Interviewer: An arginine stands out at this site, on a strand among acidic residues and glycines. The target is a PEP-CTERM sorting domain-containing protein from Aquincola, and its sequence is: MKQYLALGAMALGLAAALPASAASFTFSFDNIDSVDEVDSENNTTLGFNLGADSFITGMRYEVDVEAFTNSWLSELTLRVGGMSGEGFDFIPVPDVTESGRRTLTGSLDLLNQGLSFRLGSDGRLGLQFYDDINDLAGADGKWHSGRLTFDYVAAPVPEPATWATLVAGLGAVGLVASRRQRRDRRPRPD

The starting design is a 65-residue minibinder: MTREERREARFRRIMAKAAPAREALAELGEEVRPVLVRKFPPGSSRSDDDYEFHILFVKVPRKRR

The two are predicted to dock like this:
Amino acid sequence: MKQYLALGAMALGLAAALPASAASFTFSFDNIDSVDEVDSENNTTLGFNLGADSFITGMRYEVDVEAFTNSWLSELTLRVGGMSGEGFDFIPVPDVTESGRRTLTGSLDLLNQGLSFRLGSDGRLGLQFYDDINDLAGADGKWHSGRLTFDYVAAPVPEPATWATLVAGLGAVGLVASRRQRRDRRPRPD
Amino acid sequence: MTREERREARFRRIMAKAAPAREALAELGEEVRPVLVRKFPPGSSRSDDDYEFHILFVKVPRKRR
């Protein structure tokens, strides 16, 4: 029962218990080449800030993808996350071992499938378009167009009024402290 | 194992795991296609062999026509 730090943590937990926000982020693109194997400097990589510690729960997609001659559709891969933490590779046409072009739509319930993951403290969702096998120079395929929608739960943030109150409170404390101590010799107006 | 051998092994695993479910759904009149998702754990973000393969089935969108 000497968990009074736990009781203090409960007070902090009340601040941390602000409502989490369900949100969606949509990214649309055209003409992204699938060039090399994972982490090649030639690949297209993108990053988006969805807020620190955001929890990714779903991904919906509408994509138009092509594997060029001598490449397979099953090699087209989108890496999601993975910079400094969890993530997954998304292979939309895993069962087609030939070249060709496909328009695909789908919805992945990452949470129910055990594929959900939390962004780090930088809040960055990373994307990398790559080809699982790069046998030849140049691009092996292309994502002609696409729309990706990520569902996520944002970490709790204070509402604007709460934010203003917190800032004002901290400012007031700091102002008083500085007037008593560091602003010391500065004359106080009467 | 070469990268080509790993690619083929992955394809075989996908096809083997997907086939019974696709066949069962087809018998019920559901058209689906597989999607492969390779989950990687925290701290293993690049060429980690700890990937978990997940085969998801996505309903083929019914054309508006």
């Amino acid at each position: 029962m000497k968990q009074y730090l736990a009781l203090g943590a409960m007070a902090l937990g009340l601040a941390a218990a602000l409502p989490a926000s369900a949100a969606s982020f949509t990214f649309s693109f055209d003409n992204i080449d699938s060039v090399d194997e994972v982490d090649s400097e030639n690949n297209t990589t993108l990053g988006f800030n969805l807020g620190a510690d955001s929890f990714i729960t779903g991904m919906r997609y509408e994509v138009d993808v092509e594997a060029f001659t001598n490449s397979w559709l099953s090699e087209l891969t989108l890496r999601v996350g993975g910079m400094s933490g969890e993530g997954f590779d998304f292979i939309p046409v895993p069962d087609v071992t030939e070249s060709g072009r496909r328009t695909l739509t789908g919805s992945l319930d990452l949470l129910n499938q055990g594929l959900s993951f939390r962004l780090g403290s930088d809040g960055r969702l990373g994307l990398q378009f790559y080809d699982d096998i790069n046998d030849l120079a140049g691009a092996d395929g292309k994502w002609h167009s696409g729309r990706l929608t990520f569902d996520y739960v944002a970490a709790p943030v204070p509402e604007p009024a709460t934010w203003a109150t917190l800032v004002a409170g901290l400012g007031a404390v700091g102002l008083v402290a500085s007037r008593r101590q560091r602003r010391d010799r500065r004359p106080r107006p009467d | 194992m070469t990268r080509e051998e790993r690619r083929e092994a992955r394809f075989r695993r996908i096809m083997a795991k997907a086939a019974p479910a696709r066949e069962a759904l087809a018998e019920l009149g559901e058209e689906v296609r597989p999607v492969l998702v390779r989950k990687f754990p925290p701290g293993s973000s690049r060429s980690d062999d700890d990937y978990e393969f997940h085969i998801l089935f996505v309903k083929v969108p019914r054309k508006r026509r």

How should I read the comparisons?

Designer: Every structure and every effect on binding here is computed, not measured. Each mutant is made from the best design so far, the incumbent, and judged against it.

Interviewer: What does K39->N do, in the binder's first strand?

Designer: K39 hydrogen-bonds to the backbone of target G114 and rests against target L115. With the swap, computed binding goes down. Asparagine still meets L115 but loses the hydrogen bond, probably because it is too short to reach.

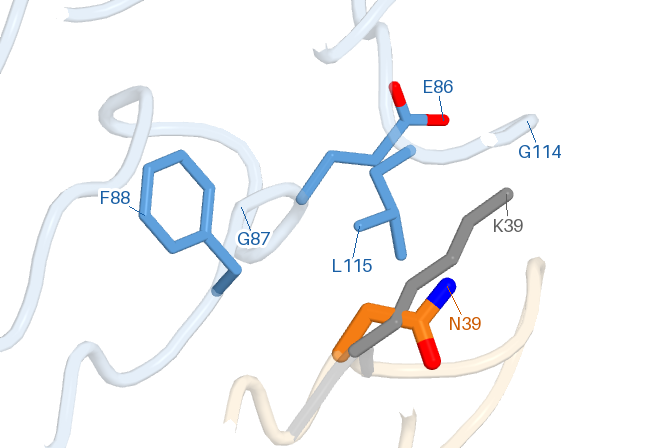
K39->N near target G114 and L115, with the old side chain gray, the new one orange and target residues blue. Dashes in these pictures mark polar contacts in a single prediction; the text counts only contacts that most of the models share.

Interviewer: And L36->V, on the same strand?

Designer: L36 pairs its backbone with target I91 and lies against that residue and target P94. Computed binding is about unchanged. Valine keeps these contacts, so the smaller side chain seems adequate, but the starting design remains the incumbent.

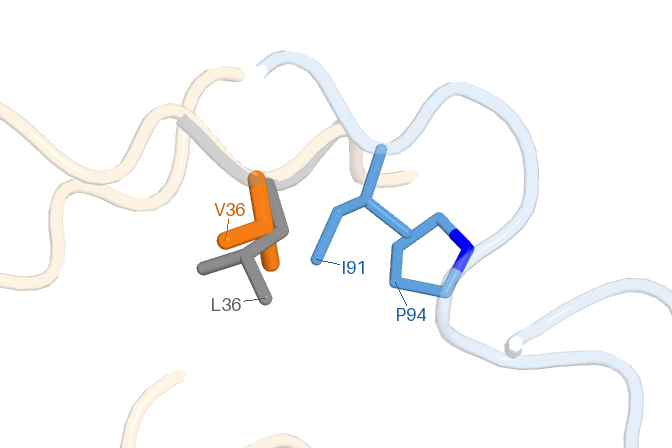
L36->V beside target I91 and P94.

Interviewer: Binder R46, in a loop, only grazes target D39 and R79. What about R46->P?

Designer: The mutant is expected to bind about as well, and is set aside. Proline settles against R79 and binder Y51 gains a hydrogen bond to target D89, while binder R3 loses its salt bridge to target E37. The changes may cancel.

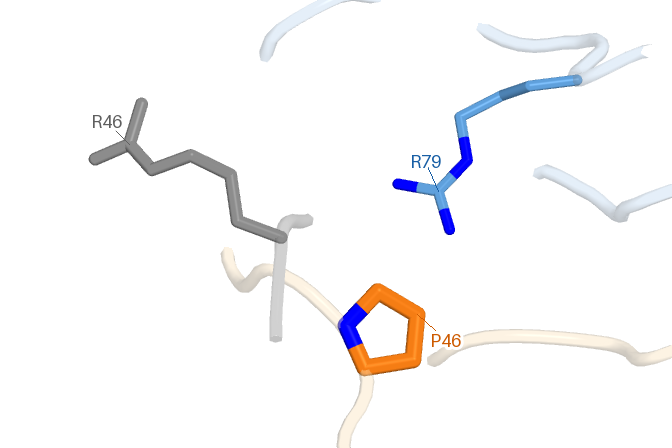
R46->P near target R79, with the old binder laid onto the new pose.

Interviewer: What happens with F40->Y/P42->A?

Designer: Binder F40, on the first strand, lies against target R79, E86, G87 and F88, pairing its backbone with G87. Binder P42, in the following loop, touches E86. Computed binding holds roughly steady, so the incumbent stays. Tyrosine keeps the phenylalanine's contacts, presumably because it keeps the ring, and alanine meets target G85.

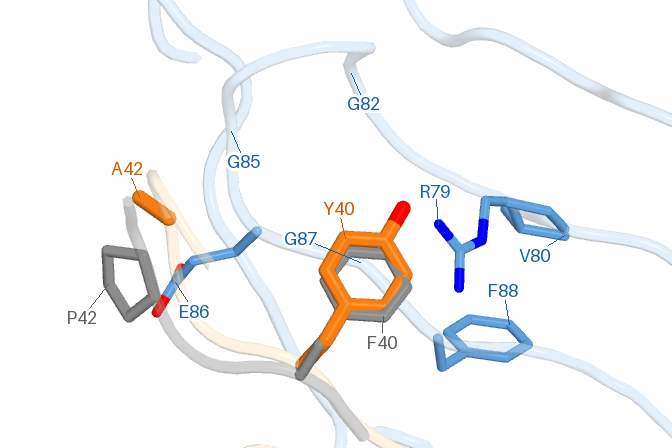
F40->Y/P42->A among target R79, G85, E86, G87 and F88.

Interviewer: And F11->N/P42->A?

Designer: F11, on the binder's helix, leans on target D95 and T97, and binder P42 on target E86. This mutant is expected to be a stronger binder and becomes the incumbent. N11 hydrogen-bonds to target D132, binder R7 gains a salt bridge to that aspartate, and A42 meets target G85. An amide may suit this acidic patch better than a hydrophobic ring, though neither swap is seen alone.

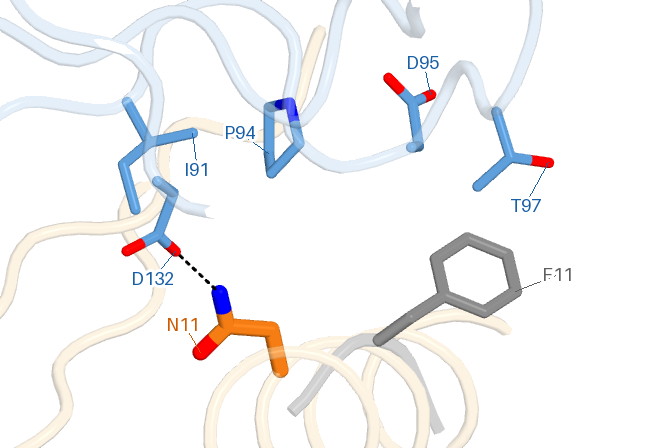
F11->N with target D95, T97 and D132.

Interviewer: Further along the helix, binder R22 forms a salt bridge with target D95. What does R22->Q do?

Designer: It leaves computed binding about where it is, and arginine stays. Glutamine finds no lasting partner on the target, which suggests the bridge contributes little.

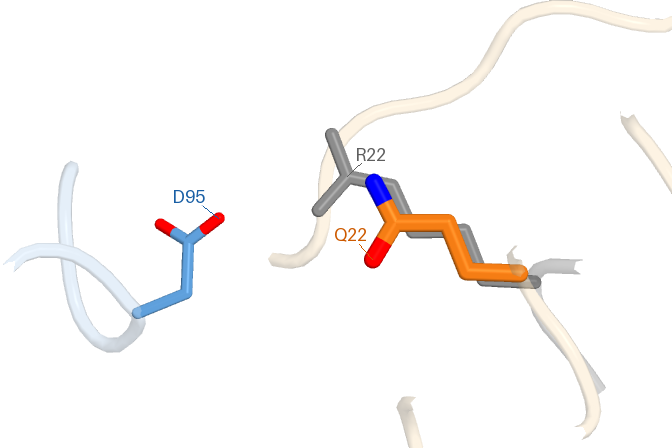
R22->Q near target D95.

Interviewer: How does F40->R fare?

Designer: In this incumbent, the binder's ring touches target R79 and the stretch from E86 to D89. The mutant is expected to be a weaker binder. Arginine makes a salt bridge with D89 and hydrogen bonds to the target's backbone, but it sits near the positive R79, and the binder shifts position. Repulsion and the missing ring probably outweigh the new bonds.

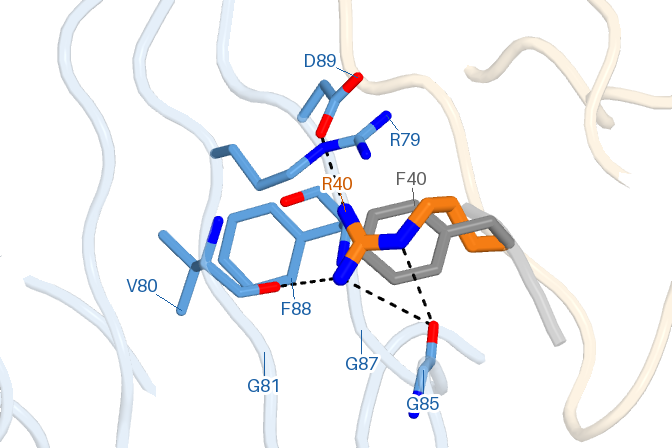
F40->R among target R79, G87, F88 and D89.

Interviewer: What about V37->I/Y51->W?

Designer: V37, on the binder's first strand, touches target F88 and L115, while Y51, in a binder loop, hydrogen-bonds to target R79. Computed binding goes up, and both swaps carry forward. Isoleucine also reaches target F90, whereas tryptophan loses the hydrogen bond and only brushes target R79 and D89. Fuller hydrophobic packing is a plausible reason, but the two effects cannot be separated.

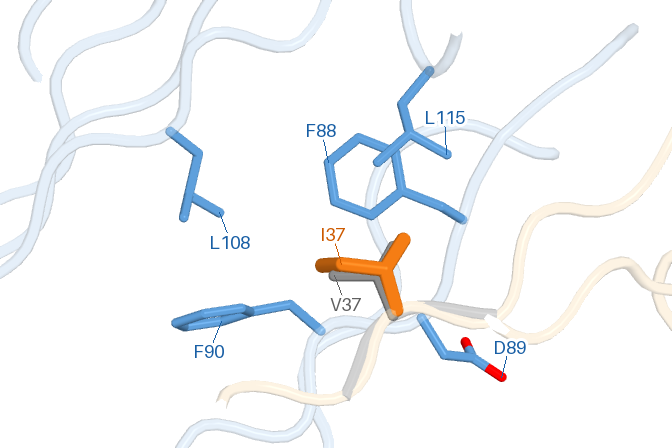
V37->I against target F88, F90 and L115.

Interviewer: A21, on the binder's helix, has no stable contact with the target. What comes of A21->V?

Designer: A stronger binder is expected, and this becomes the incumbent. Valine makes no stable contact either, so the interface does not explain the gain.

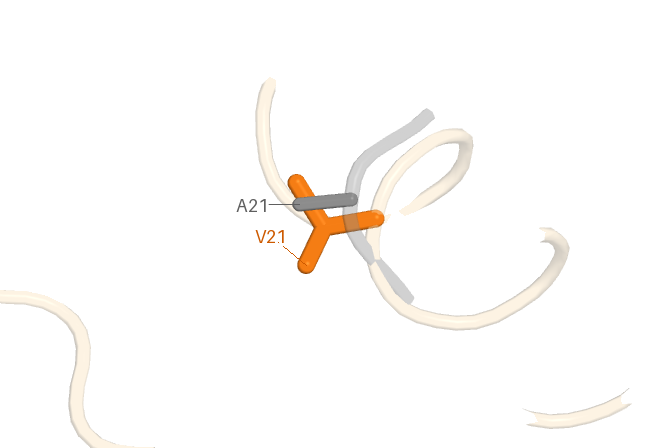
A21->V, with no target residue close enough to be drawn.

Interviewer: What does F40->R do in this incumbent?

Designer: Here binder F40 nestles among target R79, G82, E86, G87 and F88. Computed binding goes down sharply. Arginine loses both that packing and the backbone pairing with G87, and is left near R79. Again, a positive charge seems a poor substitute for the ring.

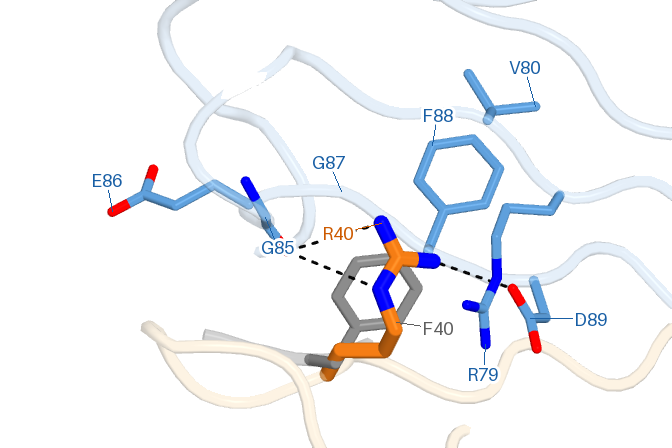
F40->R beside target R79, E86, G87 and F88.

Interviewer: And L36->M, where the binder's leucine rests on target I91 and P94?

Designer: Computed binding goes up, so methionine joins the incumbent. It keeps the same partners and backbone pairing, and binder M15 gains contact with target D95. Its longer, flexible chain may fit this surface better than leucine or valine, though its own contacts show no difference.

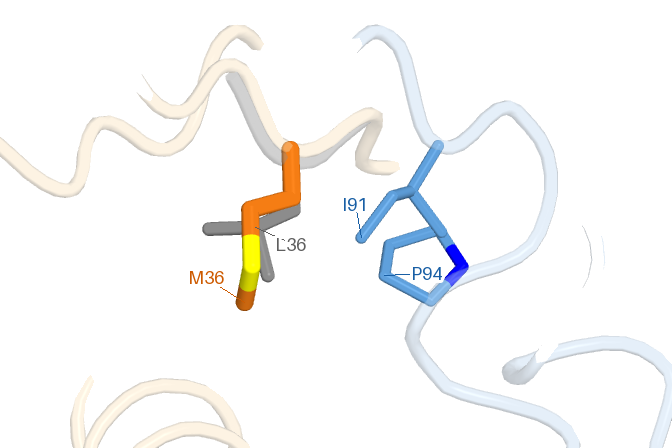
L36->M beside target I91 and P94.

Interviewer: What about E4->A/M15->K, both on the helix?

Designer: Binder E4 sits near the like-charged target E37, and binder M15 lies on target P94 and D95. This mutant is expected to be a much weaker binder. Alanine has no lasting contact, while lysine stays on D95, leaves P94 and hydrogen-bonds to target T97. Binder R7 also loses its salt bridge and hydrogen bond to target D132. These losses could matter, and either swap could be responsible.

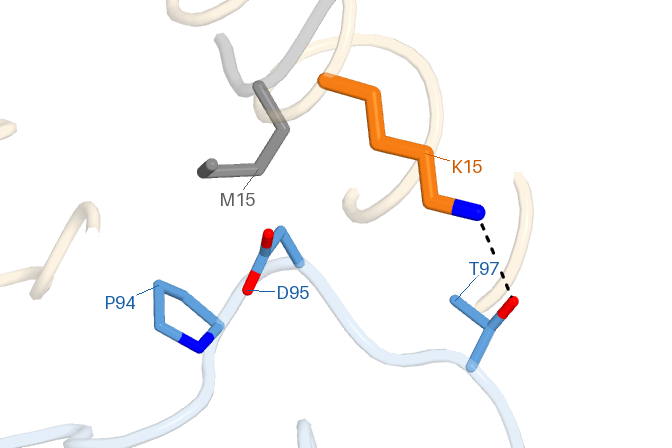
M15->K with target P94, D95 and T97.

Interviewer: On the first strand, binder V35 touches target F90 and P92. How does V35->M compare?

Designer: Computed binding goes down. Methionine keeps F90 and trades P92 for target Y61 and L108, while L56, on the binder's second strand, loses touch with target L108 and L115. The longer chain probably crowds out its neighbor.

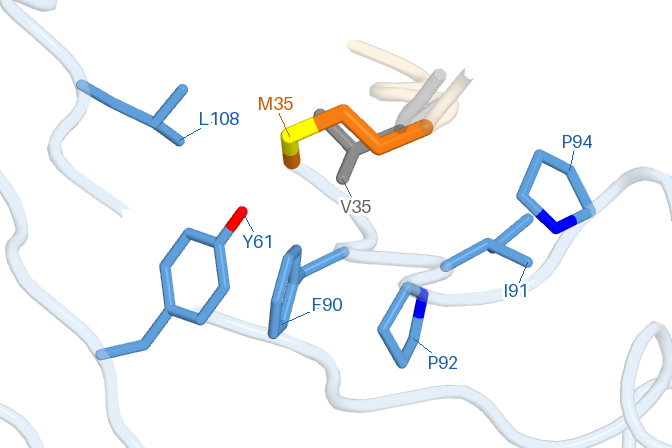
V35->M among target Y61, F90, P92 and L108.

Interviewer: And R7->H/F40->I?

Designer: On the binder's helix, R7 holds target D132 by a salt bridge and a hydrogen bond to its backbone. Binder F40 occupies its place by target R79 and G87. A far weaker binder is expected. Histidine touches target I133 instead, and binder N11 loses D132 too. Isoleucine only skims target R79, G85 and D89, without the backbone pairing. Both regions appear to suffer, so neither swap takes the blame alone.

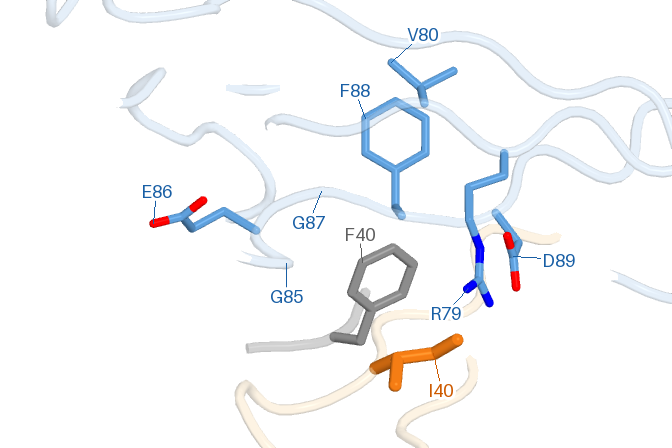
F40->I near target R79, G85, G87 and D89.

Interviewer: What does E4->L do, replacing the binder's glutamate near target E37?

Designer: The mutant is expected to be a weaker binder. Leucine makes only glancing contact with target E37, D132 and I133. Binder R7 loses its hydrogen bond to the D132 backbone, and binder R12 lets go of target P94 and T97. R7 also loses that bond in the mutant carrying E4->A, so glutamate may help position it despite the nearby like charge.

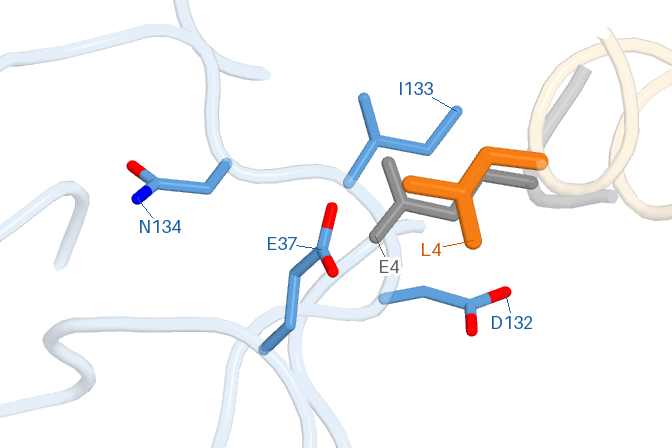
E4->L near target E37, D132 and I133.

Interviewer: Which design comes out best overall?

Designer: The one carrying F11->N/A21->V/L36->M/V37->I/P42->A/Y51->W, which is expected to be a much stronger binder than the start and has a confidently predicted interface. Its sequence is: MTREERREARNRRIMAKAAPVREALAELGEEVRPVMIRKFPAGSSRSDDDWEFHILFVKVPRKRR

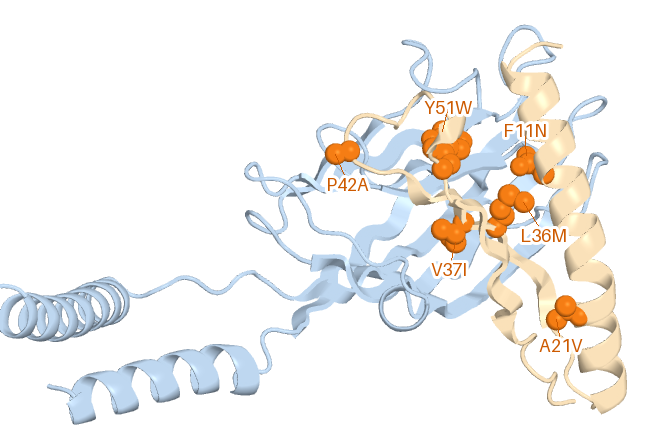
The whole final complex, with the target pale blue, the binder pale orange and side chains that differ from the start as orange spheres.

Interviewer: So what does this target want from a binder?

Designer: The predictions favor a strand that pairs with target G87, D89 and I91 through the backbone of binder positions 40, 38 and 36. Along that binder strand, they favor a compact valine at 35, methionine at 36 and an aromatic ring at 40, with isoleucine at 37 supported only alongside tryptophan at 51. Lysine at 39 reaches the target's backbone. Arginine at 38 bridges target D89 and D132, although no swap tests it.

On the binder's helix, they favor polar partners for target D132, supplied by R7 and N11, and methionine at 15 against target P94, though that evidence comes from paired swaps. They also prefer glutamate at 4 and valine at 21, for reasons that direct contacts do not reveal.

They disfavor arginine at binder position 40 beside target R79, a short amide at 39, a long side chain at 35, and removing the glutamate at 4 simply because it sits near another acid.